Nanobody design against a VapC family toxin

The target is a type II toxin-antitoxin system VapC family toxin from an Acidobacteriota bacterium.

Target sequence: MRILLDTHVLIWYLEGNQGLSRTNRQKIVDPDNEIFFSLAGFWEIAIKAGTNKLKISRSLSEILQQLSAQSIQVLNIQPGHILQLATLPFHHRDPFDRMMIAQAQVEFLPVLTHDSAFADYGIKLI

Starting nanobody, numbered sequentially along the chain: QVQLVESGGGSVQPGGSLRLSCVVSGYTDSIYAVGWFRQVPGKGLEWVSGIDLDDDFQYYADSVKGRFTISQDNAKNTVYLQMNSLKPEDTAMYYCAAYDKNRPPTLDNAYWGKGTQVTVSS

Co-folded model of the target and the binder:
Amino acid sequence: MRILLDTHVLIWYLEGNQGLSRTNRQKIVDPDNEIFFSLAGFWEIAIKAGTNKLKISRSLSEILQQLSAQSIQVLNIQPGHILQLATLPFHHRDPFDRMMIAQAQVEFLPVLTHDSAFADYGIKLI
Amino acid sequence: QVQLVESGGGSVQPGGSLRLSCVVSGYTDSIYAVGWFRQVPGKGLEWVSGIDLDDDFQYYADSVKGRFTISQDNAKNTVYLQMNSLKPEDTAMYYCAAYDKNRPPTLDNAYWGKGTQVTVSS
């Protein structure tokens, strides 16, 4: 299964935080699953860590190293994702989450998230 | 190689219905999803709908939700797009795309059909 992680899930996974359930952690480590993290989520971390709106214990370079070591693939942003983003209704206002939603729609990717607002966009949630 | 052939396009009056078909052939064992896109000349591609072939999970753009229904017949390797309550703004070339689990999830890596024209006008 191919799975797109939201930003909080990625951070919880990398830090070993108990906010991520054992079942969901097992899905991320399962070698039969391909795990993706959006470039938009990286951008979110850079901005929100600089303003204290997101608590993280790691530098951006450490996070990049861990993604590679954990075989978590970065999903790049393409023009088609931006075009889809422009059509989204405003059930969710966070621009980074809106980009992840657009990518999940166009690429048919299930999303592992704790944010129930993602459900309003008709994407598959894990 | 994977090949896609769209059919079922045509001309219809506003409020009418059409059913598009996308037949997927070739080495299809790794195809996990099929999507529909549309394009008006001089504009970019617009995502319309998609289906996960393993569990039938259905995706819809807000502009077509409630009017279009996507489905599959795996015995025929065919994905259908039932289009009801058609509007002039639905006029476009419709393309299907197939997604391969052995390729990165990007539009550049999808297999594409040649398209079928849908025209909605009085």
């Amino acid at each position: 299964m191919r799975i797109l992680l939201d930003t909080h899930v990625l951070i919880w996974y990398l830090e070993g935080n108990q906010g991520l359930s054992r079942t969901n952690r097992q899905k991320i480590v399962d070698p039969d699953n391909e795990i993706f993290f959006s470039l938009a989520g990286f951008w979110e971390i850079a901005i929100k860590a600089g303003t204290n709106k997101l608590k993280i214990s790691r530098s951006l370079s450490e996070i990049l190293q861990q993604l590679s070591a954990q075989s978590i693939q970065v999903l790049n942003i393409q023009p088609g994702h931006i075009l889809q983003l422009a059509t989204l209704p405003f059930h969710h206002r966070d621009p980074f989450d809106r980009m992840m939603i657009a990518q999940a729609q166009v690429e048919f990717l299930p999303v592992l998230t704790h944010d129930s607002a993602f459900a309003d966009y008709g994407i598959k949630l894990i | 190689q994977v090949q896609l052939v769209e059919s079922g396009g045509g001309s219809v009056q506003p409020g009418g219905s059409l059913r598009l078909s996308c037949v997927v052939s070739g080495y299809t064992d790794s195809i996990y999803a099929v999507g529909w896109f549309r394009q008006v000349p001089g504009k970019g591609l617009e995502w319309v709908s998609g289906i996960d072939l393993d569990d039938d999970f259905q995706y819809y753009a807000d502009s077509v939700k409630g009017r279009f229904t996507i489905s599959q017949d795996n015995a025929k390797n065919t994905v259908y797009l039932q289009m009801n309550s058609l509007k002039p703004e639905d006029t476009a070339m419709y393309y299907c795309a197939a997604y391969d689990k052995n390729r990165p999830p990007t539009l550049d890596n999808a297999y594409w059909g040649k398209g079928t024209q849908v025209t909605v006008s009085s």

All structures and outcomes here are computed predictions, and real binding may differ.

Trial 1. P104Y is predicted to be highly beneficial. The binder's Pro104, in CDR3, only grazes target Arg2. Tyrosine reaches farther, lying against the target's Phe36 and Leu75 and hydrogen bonding to the backbone of Val74 and Asn76. A ring with a polar tip seems well suited to this hydrophobic patch edged with backbone groups. The edit is kept.

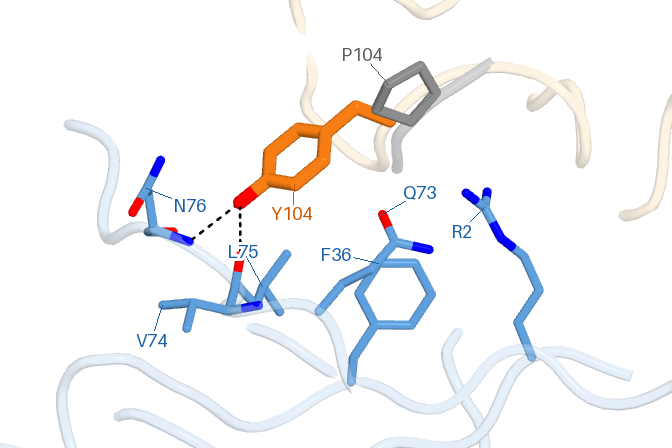
P104Y near target Phe36, Val74, Leu75 and Asn76, with the old side chain gray, the new one orange and target residues blue. These views use one predicted model apiece and draw its polar contacts as dashes; the description keeps to bonds found in a majority of the models.

Trial 2. Variant P105T behaves in the model as a severely compromised binder. Pro105, next along CDR3, nestles among the target's Arg2, Phe36, Leu75, Glu107 and Leu109. Threonine trades all that packing for a hydrogen bond to Arg2, probably a poor exchange on a largely nonpolar surface. Pro105 stays.

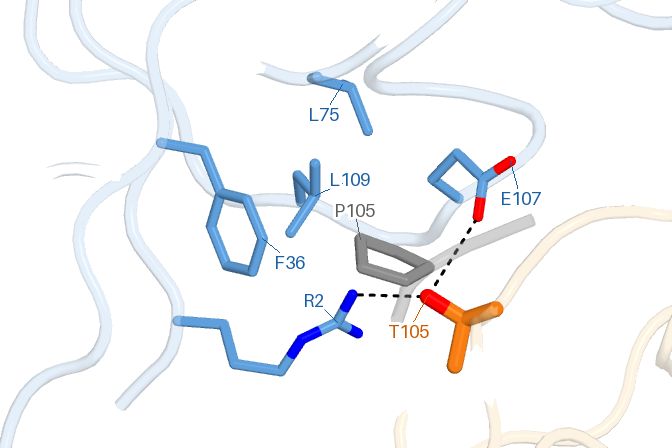
P105T with target Arg2, Phe36, Leu75, Glu107 and Leu109.

Trial 3. With Y59F, predicted association is strongly disfavored relative to the best design so far. In CDR2, Tyr59 rests on target Phe108 and Ile123; phenylalanine keeps both and adds Lys124. The neighboring binder Phe57 loses target Gly122, but other contacts form, so the interface does not readily explain why removing a hydroxyl costs so much. Tyr59 is retained.

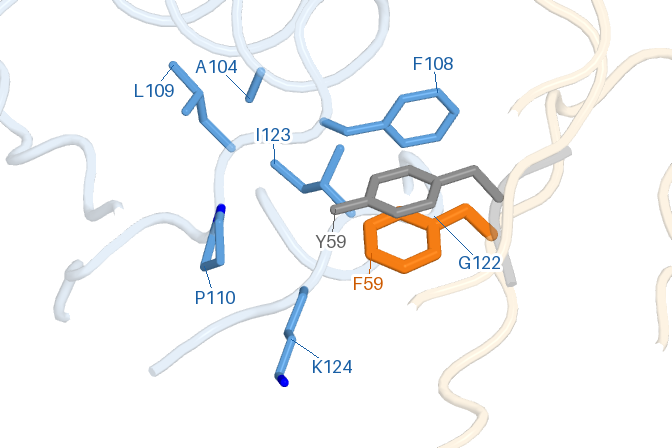
Y59F with target Phe108, Ile123 and Lys124.

Trial 4. Predicted affinity after D55G stands below that of the best design so far. Asp55 in CDR2 forms a salt bridge with target Lys124, which glycine hardly reaches. Losing the charge pair is the likely cost, and the aspartate stays.

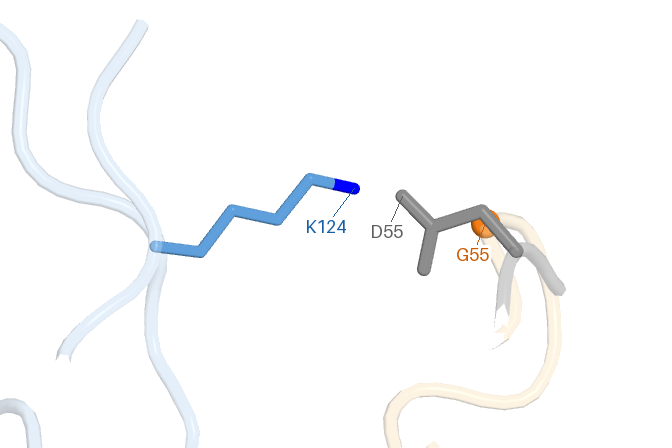
D55G with target Lys124.

Trial 5. The model judges Y99F beneficial. Tyr99 in CDR3 hydrogen bonds to the backbone of target Val106 and leans on Val106, Glu107 and Phe108. Phenylalanine keeps only Phe108, but its neighbors gain: binder Tyr32 meets target Leu109, binder Phe37 meets Phe108, and binder Leu107 meets Val106. Dropping the hydroxyl may let this hydrophobic cluster settle more snugly. Phe99 is carried forward.

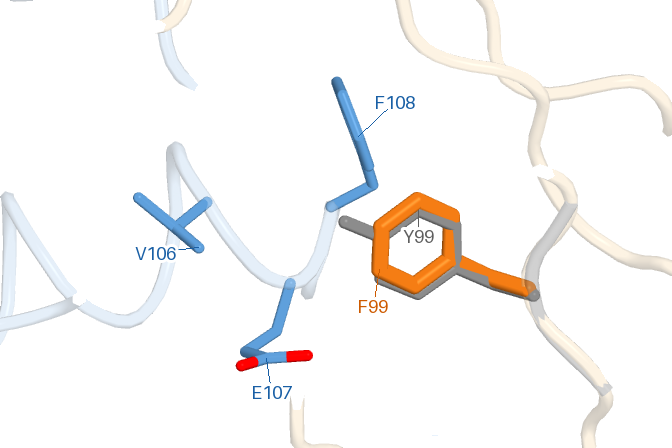
Y99F with target Val106, Glu107 and Phe108.

Trial 6. The variant with K101Y and P105R is predicted to be a much poorer binder. Before these CDR3 edits, Lys101 hydrogen bonds through its backbone to target Arg2, and Pro105 occupies the Phe36 and Leu75 patch. Afterward the model cannot place the nanobody reliably, so there are no new contacts to interpret. An arginine beside target Arg2 could be unfavorable, but the edits are not separated here. Both are dropped.

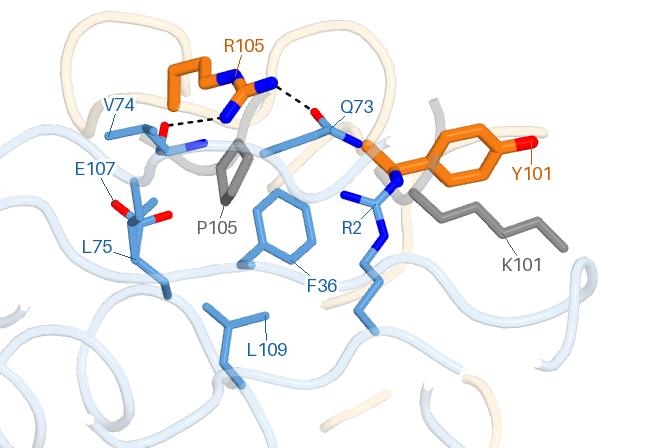
P105R and K101Y with target Arg2, Phe36, Leu75 and Glu107.

Trial 7. For the binder carrying Q58Y and P105Y, modelled association is heavily disfavored. Gln58 in CDR2 only brushes target Gly122, whereas Pro105 is well embedded. Again no trustworthy arrangement emerges. Replacing the proline is the likelier cause, given trial 2, though this pair cannot establish it. Neither edit is kept.

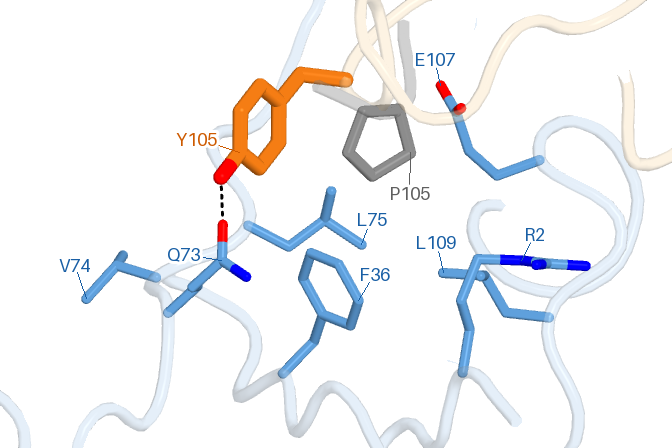
P105Y with target Arg2, Phe36, Leu75, Glu107 and Leu109.

Trial 8. Expected affinity after F99Y and Y104A falls far below that of the best design so far. Tyr99 recovers its hydrogen bond to the target's Val106 backbone, while binder Tyr32 and Phe37 come away from target Phe108. Ala104 is too short for the tyrosine's packing and hydrogen bonds across target Val74 to Asn76, and only skims Arg2. Each edit removes an earlier gain, so both probably contribute. Phe99 and Tyr104 stay.

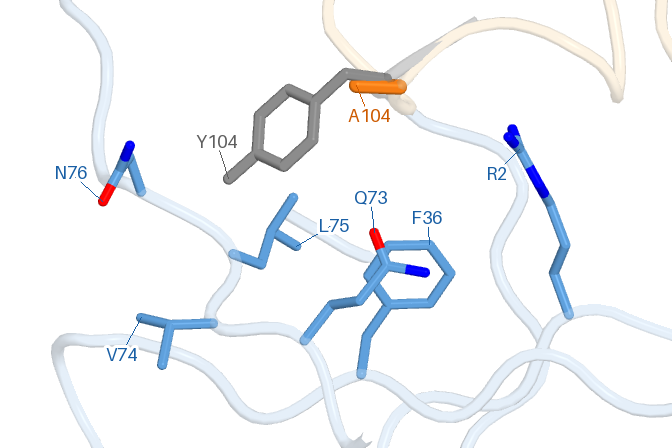
Y104A with target Arg2, Phe36, Val74, Leu75 and Asn76.

Trial 9. K101R comes out as inconsequential in the prediction. Lysine and arginine make the same hydrogen bond to target Arg2 through their backbone, which presumably leaves the side chain little to decide. Lys101 remains in place.

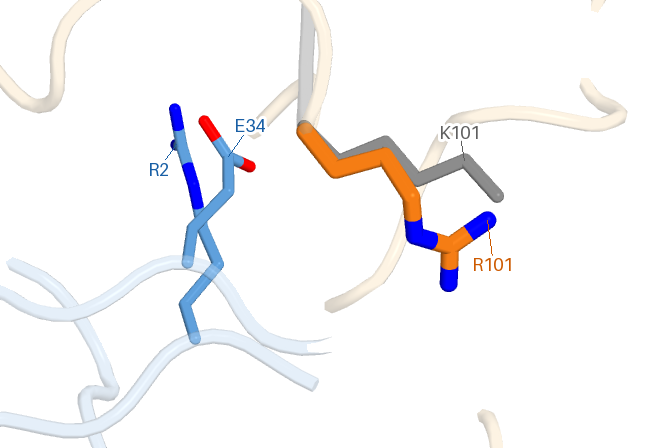
K101R with target Arg2 and Glu34.

Trial 10. The variant with Y32W and F99L is modelled as a badly weakened binder. Tyr32 in CDR1 touches target Arg2, Phe108 and Leu109 and hydrogen bonds to the Glu107 backbone; tryptophan retains only Phe108. Leu99 keeps Phe108 and adds Glu107, but binder Pro105 loses Glu107 and Leu109. The bulkier ring at 32 may fit poorly, although the leucine could share the blame. Both are discarded.

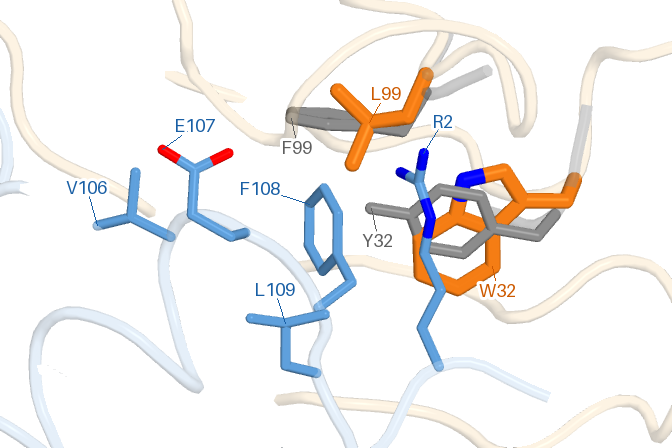
Y32W and F99L with target Arg2, Glu107, Phe108 and Leu109.

Trial 11. With P105Y alone, predicted association is strongly disfavored. Tyrosine keeps the proline's contacts with target Arg2 and Phe36 and hydrogen bonds to Glu34, but gives up Leu75, Glu107 and Leu109. Binder Tyr32 and Phe37 also lose target Phe108, suggesting that the large ring disturbs the neighboring cluster. This edit could by itself account for the drop in trial 7, and it is not kept.

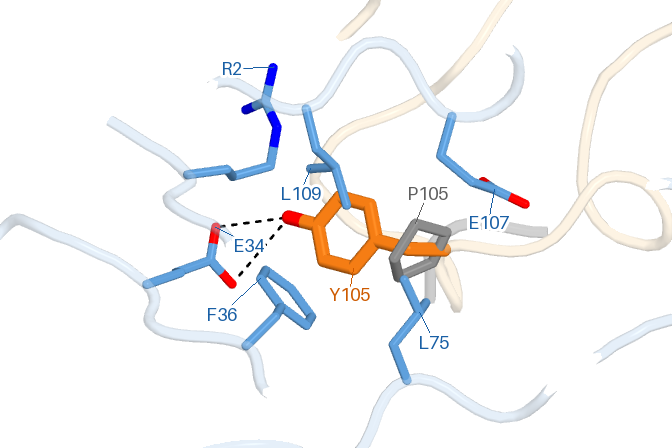
P105Y with target Arg2, Glu34, Phe36, Leu75, Glu107 and Leu109.

Trial 12. Computed affinity after L107V is lower than that of the best design so far. The binder's Leu107, in CDR3, lies against target Val106. The shorter valine loses that contact and instead makes a backbone hydrogen bond to target Glu107, which apparently does not make up for the missing reach. Leucine stays.

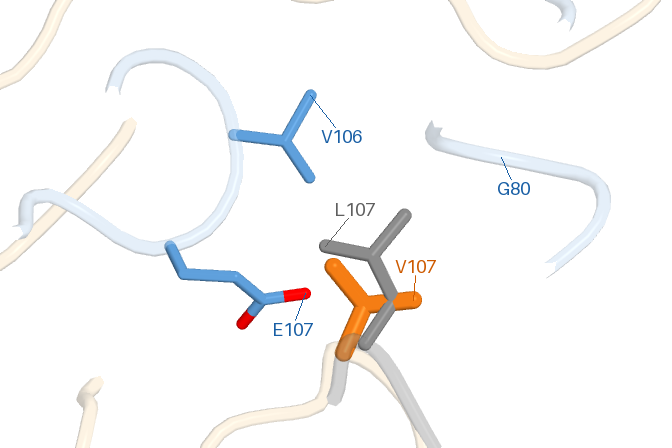
L107V with target Gly80, Val106 and Glu107.

Trial 13. The pair D52L and K101R is predicted to be beneficial. Asp52 in CDR2 has had a salt bridge to target Lys124 since trial 1. Leucine exchanges it for packing against Lys124 and Phe108, while Arg101 keeps the backbone bond to target Arg2. A few contacts lapse, including binder Tyr104 with target Phe36. Since K101R alone made little difference, the leucine probably supplies the gain, extending the hydrophobic cluster while binder Asp55 still pairs with the lysine. Both edits are carried forward.

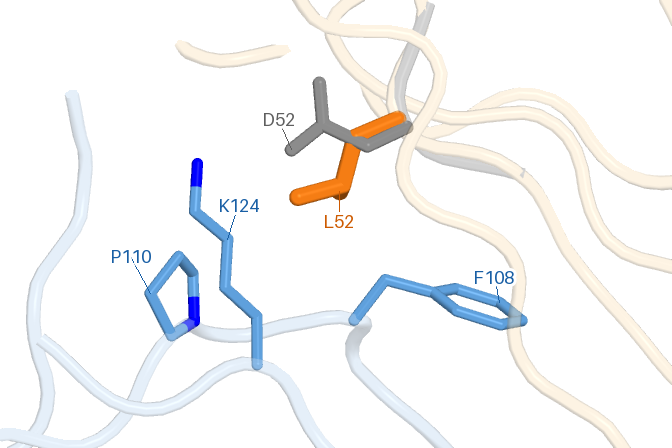
D52L with target Phe108, Pro110 and Lys124.

Trial 14. Variant R101Y behaves in the model much like the best design so far. Tyrosine preserves the backbone hydrogen bond to target Arg2 and adds some packing against it, to no evident benefit. That tolerance also points toward P105R as the trouble in trial 6. Arg101 is retained.

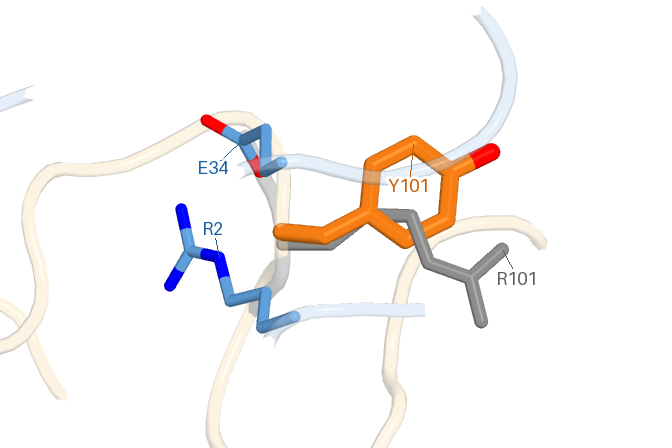
R101Y with target Arg2 and Glu34.

Trial 15. For the binder carrying R101K and T106S, predicted association is on par with the best design so far. Both CDR3 positions keep their backbone hydrogen bonds, 101 to target Arg2 and 106 to target Glu107. Serine loses the threonine's contact with target Gln78, which seems dispensable. Neither edit is adopted.

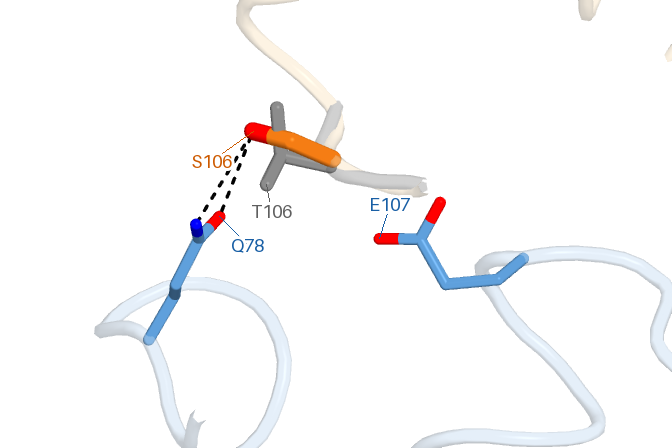
T106S with target Gln78 and Glu107.

Trial 16. With P105Y, now alongside Leu52 and Arg101, predicted affinity stands far below that of the best design so far. Tyrosine keeps the proline's contacts with target Phe36 and Leu75 and swaps Glu107 for Arg2. Meanwhile binder Arg103 loses its backbone bond to Arg2, Tyr104 leaves target Leu75, and Leu52 leaves target Lys124. The ring seems to fit only at its neighbors' expense, and proline stays.

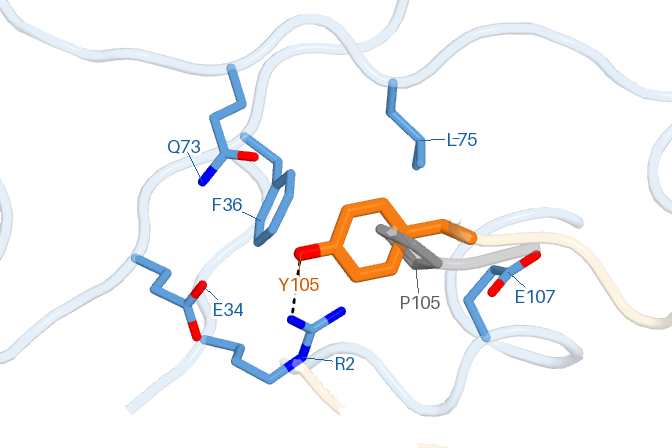
P105Y with target Arg2, Phe36, Leu75 and Glu107.

Trial 17. The model finds L107G detrimental. In the best design so far, binder Leu107 hydrogen bonds through its backbone to target Glu107. Glycine makes only glancing contact with that residue and Gln78, and binder Pro105 loses Glu107 too. Taken with the valine result, this suggests that leucine's bulk helps seat the loop. It is retained.

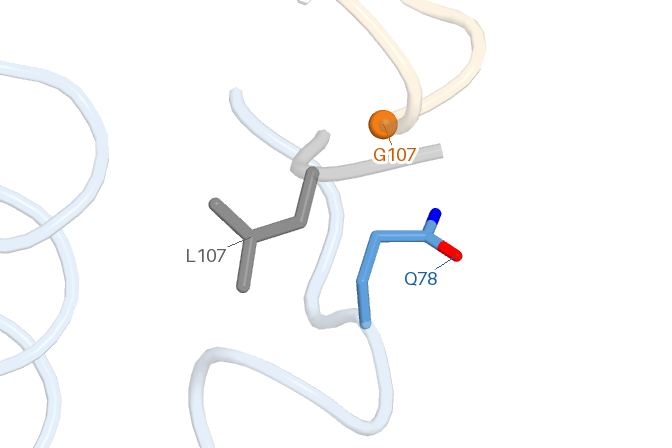
L107G with target Gln78, the old binder laid onto the new pose.

Trial 18. Variant P105L is expected to be a greatly compromised binder. Leucine keeps target Phe36 and Leu75 and gains Arg2 and Leu109, though it loses Glu107. Binder Arg103 and Tyr104 lose their hydrogen bonds to target Arg2 and Val74, respectively. Hydrophobicity is apparently not enough: proline's compact ring and restrained backbone probably shape CDR3 in a way none of its replacements can. The edit is dropped.

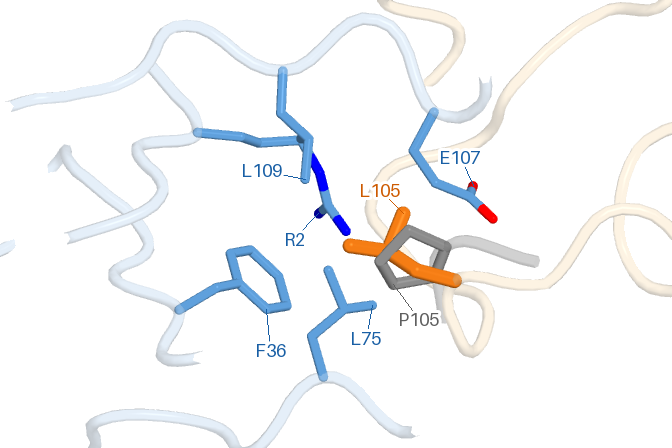
P105L with target Arg2, Phe36, Leu75, Glu107 and Leu109.

The best design overall is that of trial 13, carrying D52L, Y99F, K101R and P104Y. It is predicted to bind far better than the starting nanobody, with a confidently modelled interface.

Final sequence: QVQLVESGGGSVQPGGSLRLSCVVSGYTDSIYAVGWFRQVPGKGLEWVSGILLDDDFQYYADSVKGRFTISQDNAKNTVYLQMNSLKPEDTAMYYCAAFDRNRYPTLDNAYWGKGTQVTVSS

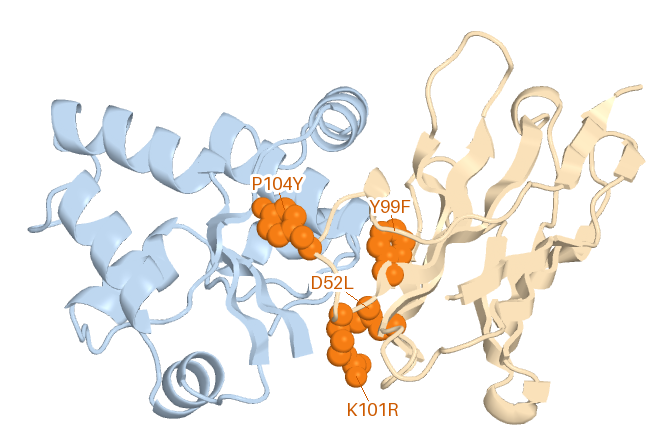
The whole final complex, with the target pale blue, the binder pale orange and side chains that differ from the start as orange spheres.

The predictions favor a binder that surrounds target Phe108 with nonpolar and aromatic side chains. Phenylalanine is preferred to tyrosine at binder position 99, and leucine appears better than aspartate at 52. Tyr32, Tyr59, Ala33 and the framework's Phe37 and Trp47 complete the cluster, though the last three were never varied. At its edge, the model favors an acidic Asp55 opposite target Lys124.

On the target's Phe36 and Leu75 patch, the predictions favor Pro105 beside Tyr104, which both packs and hydrogen bonds to the target backbone. Leucine does better than smaller residues at binder 107. Position 101 binds through its backbone and accepts lysine, arginine or tyrosine, and 106 appears to tolerate serine.

The changes to avoid, by these predictions, are replacing Pro105, removing the Tyr59 hydroxyl or the Asp55 side chain, shrinking residue 104 or 107, and combining Trp32 with Leu99. An added contact is no guarantee of a gain, particularly when neighboring residues lose theirs.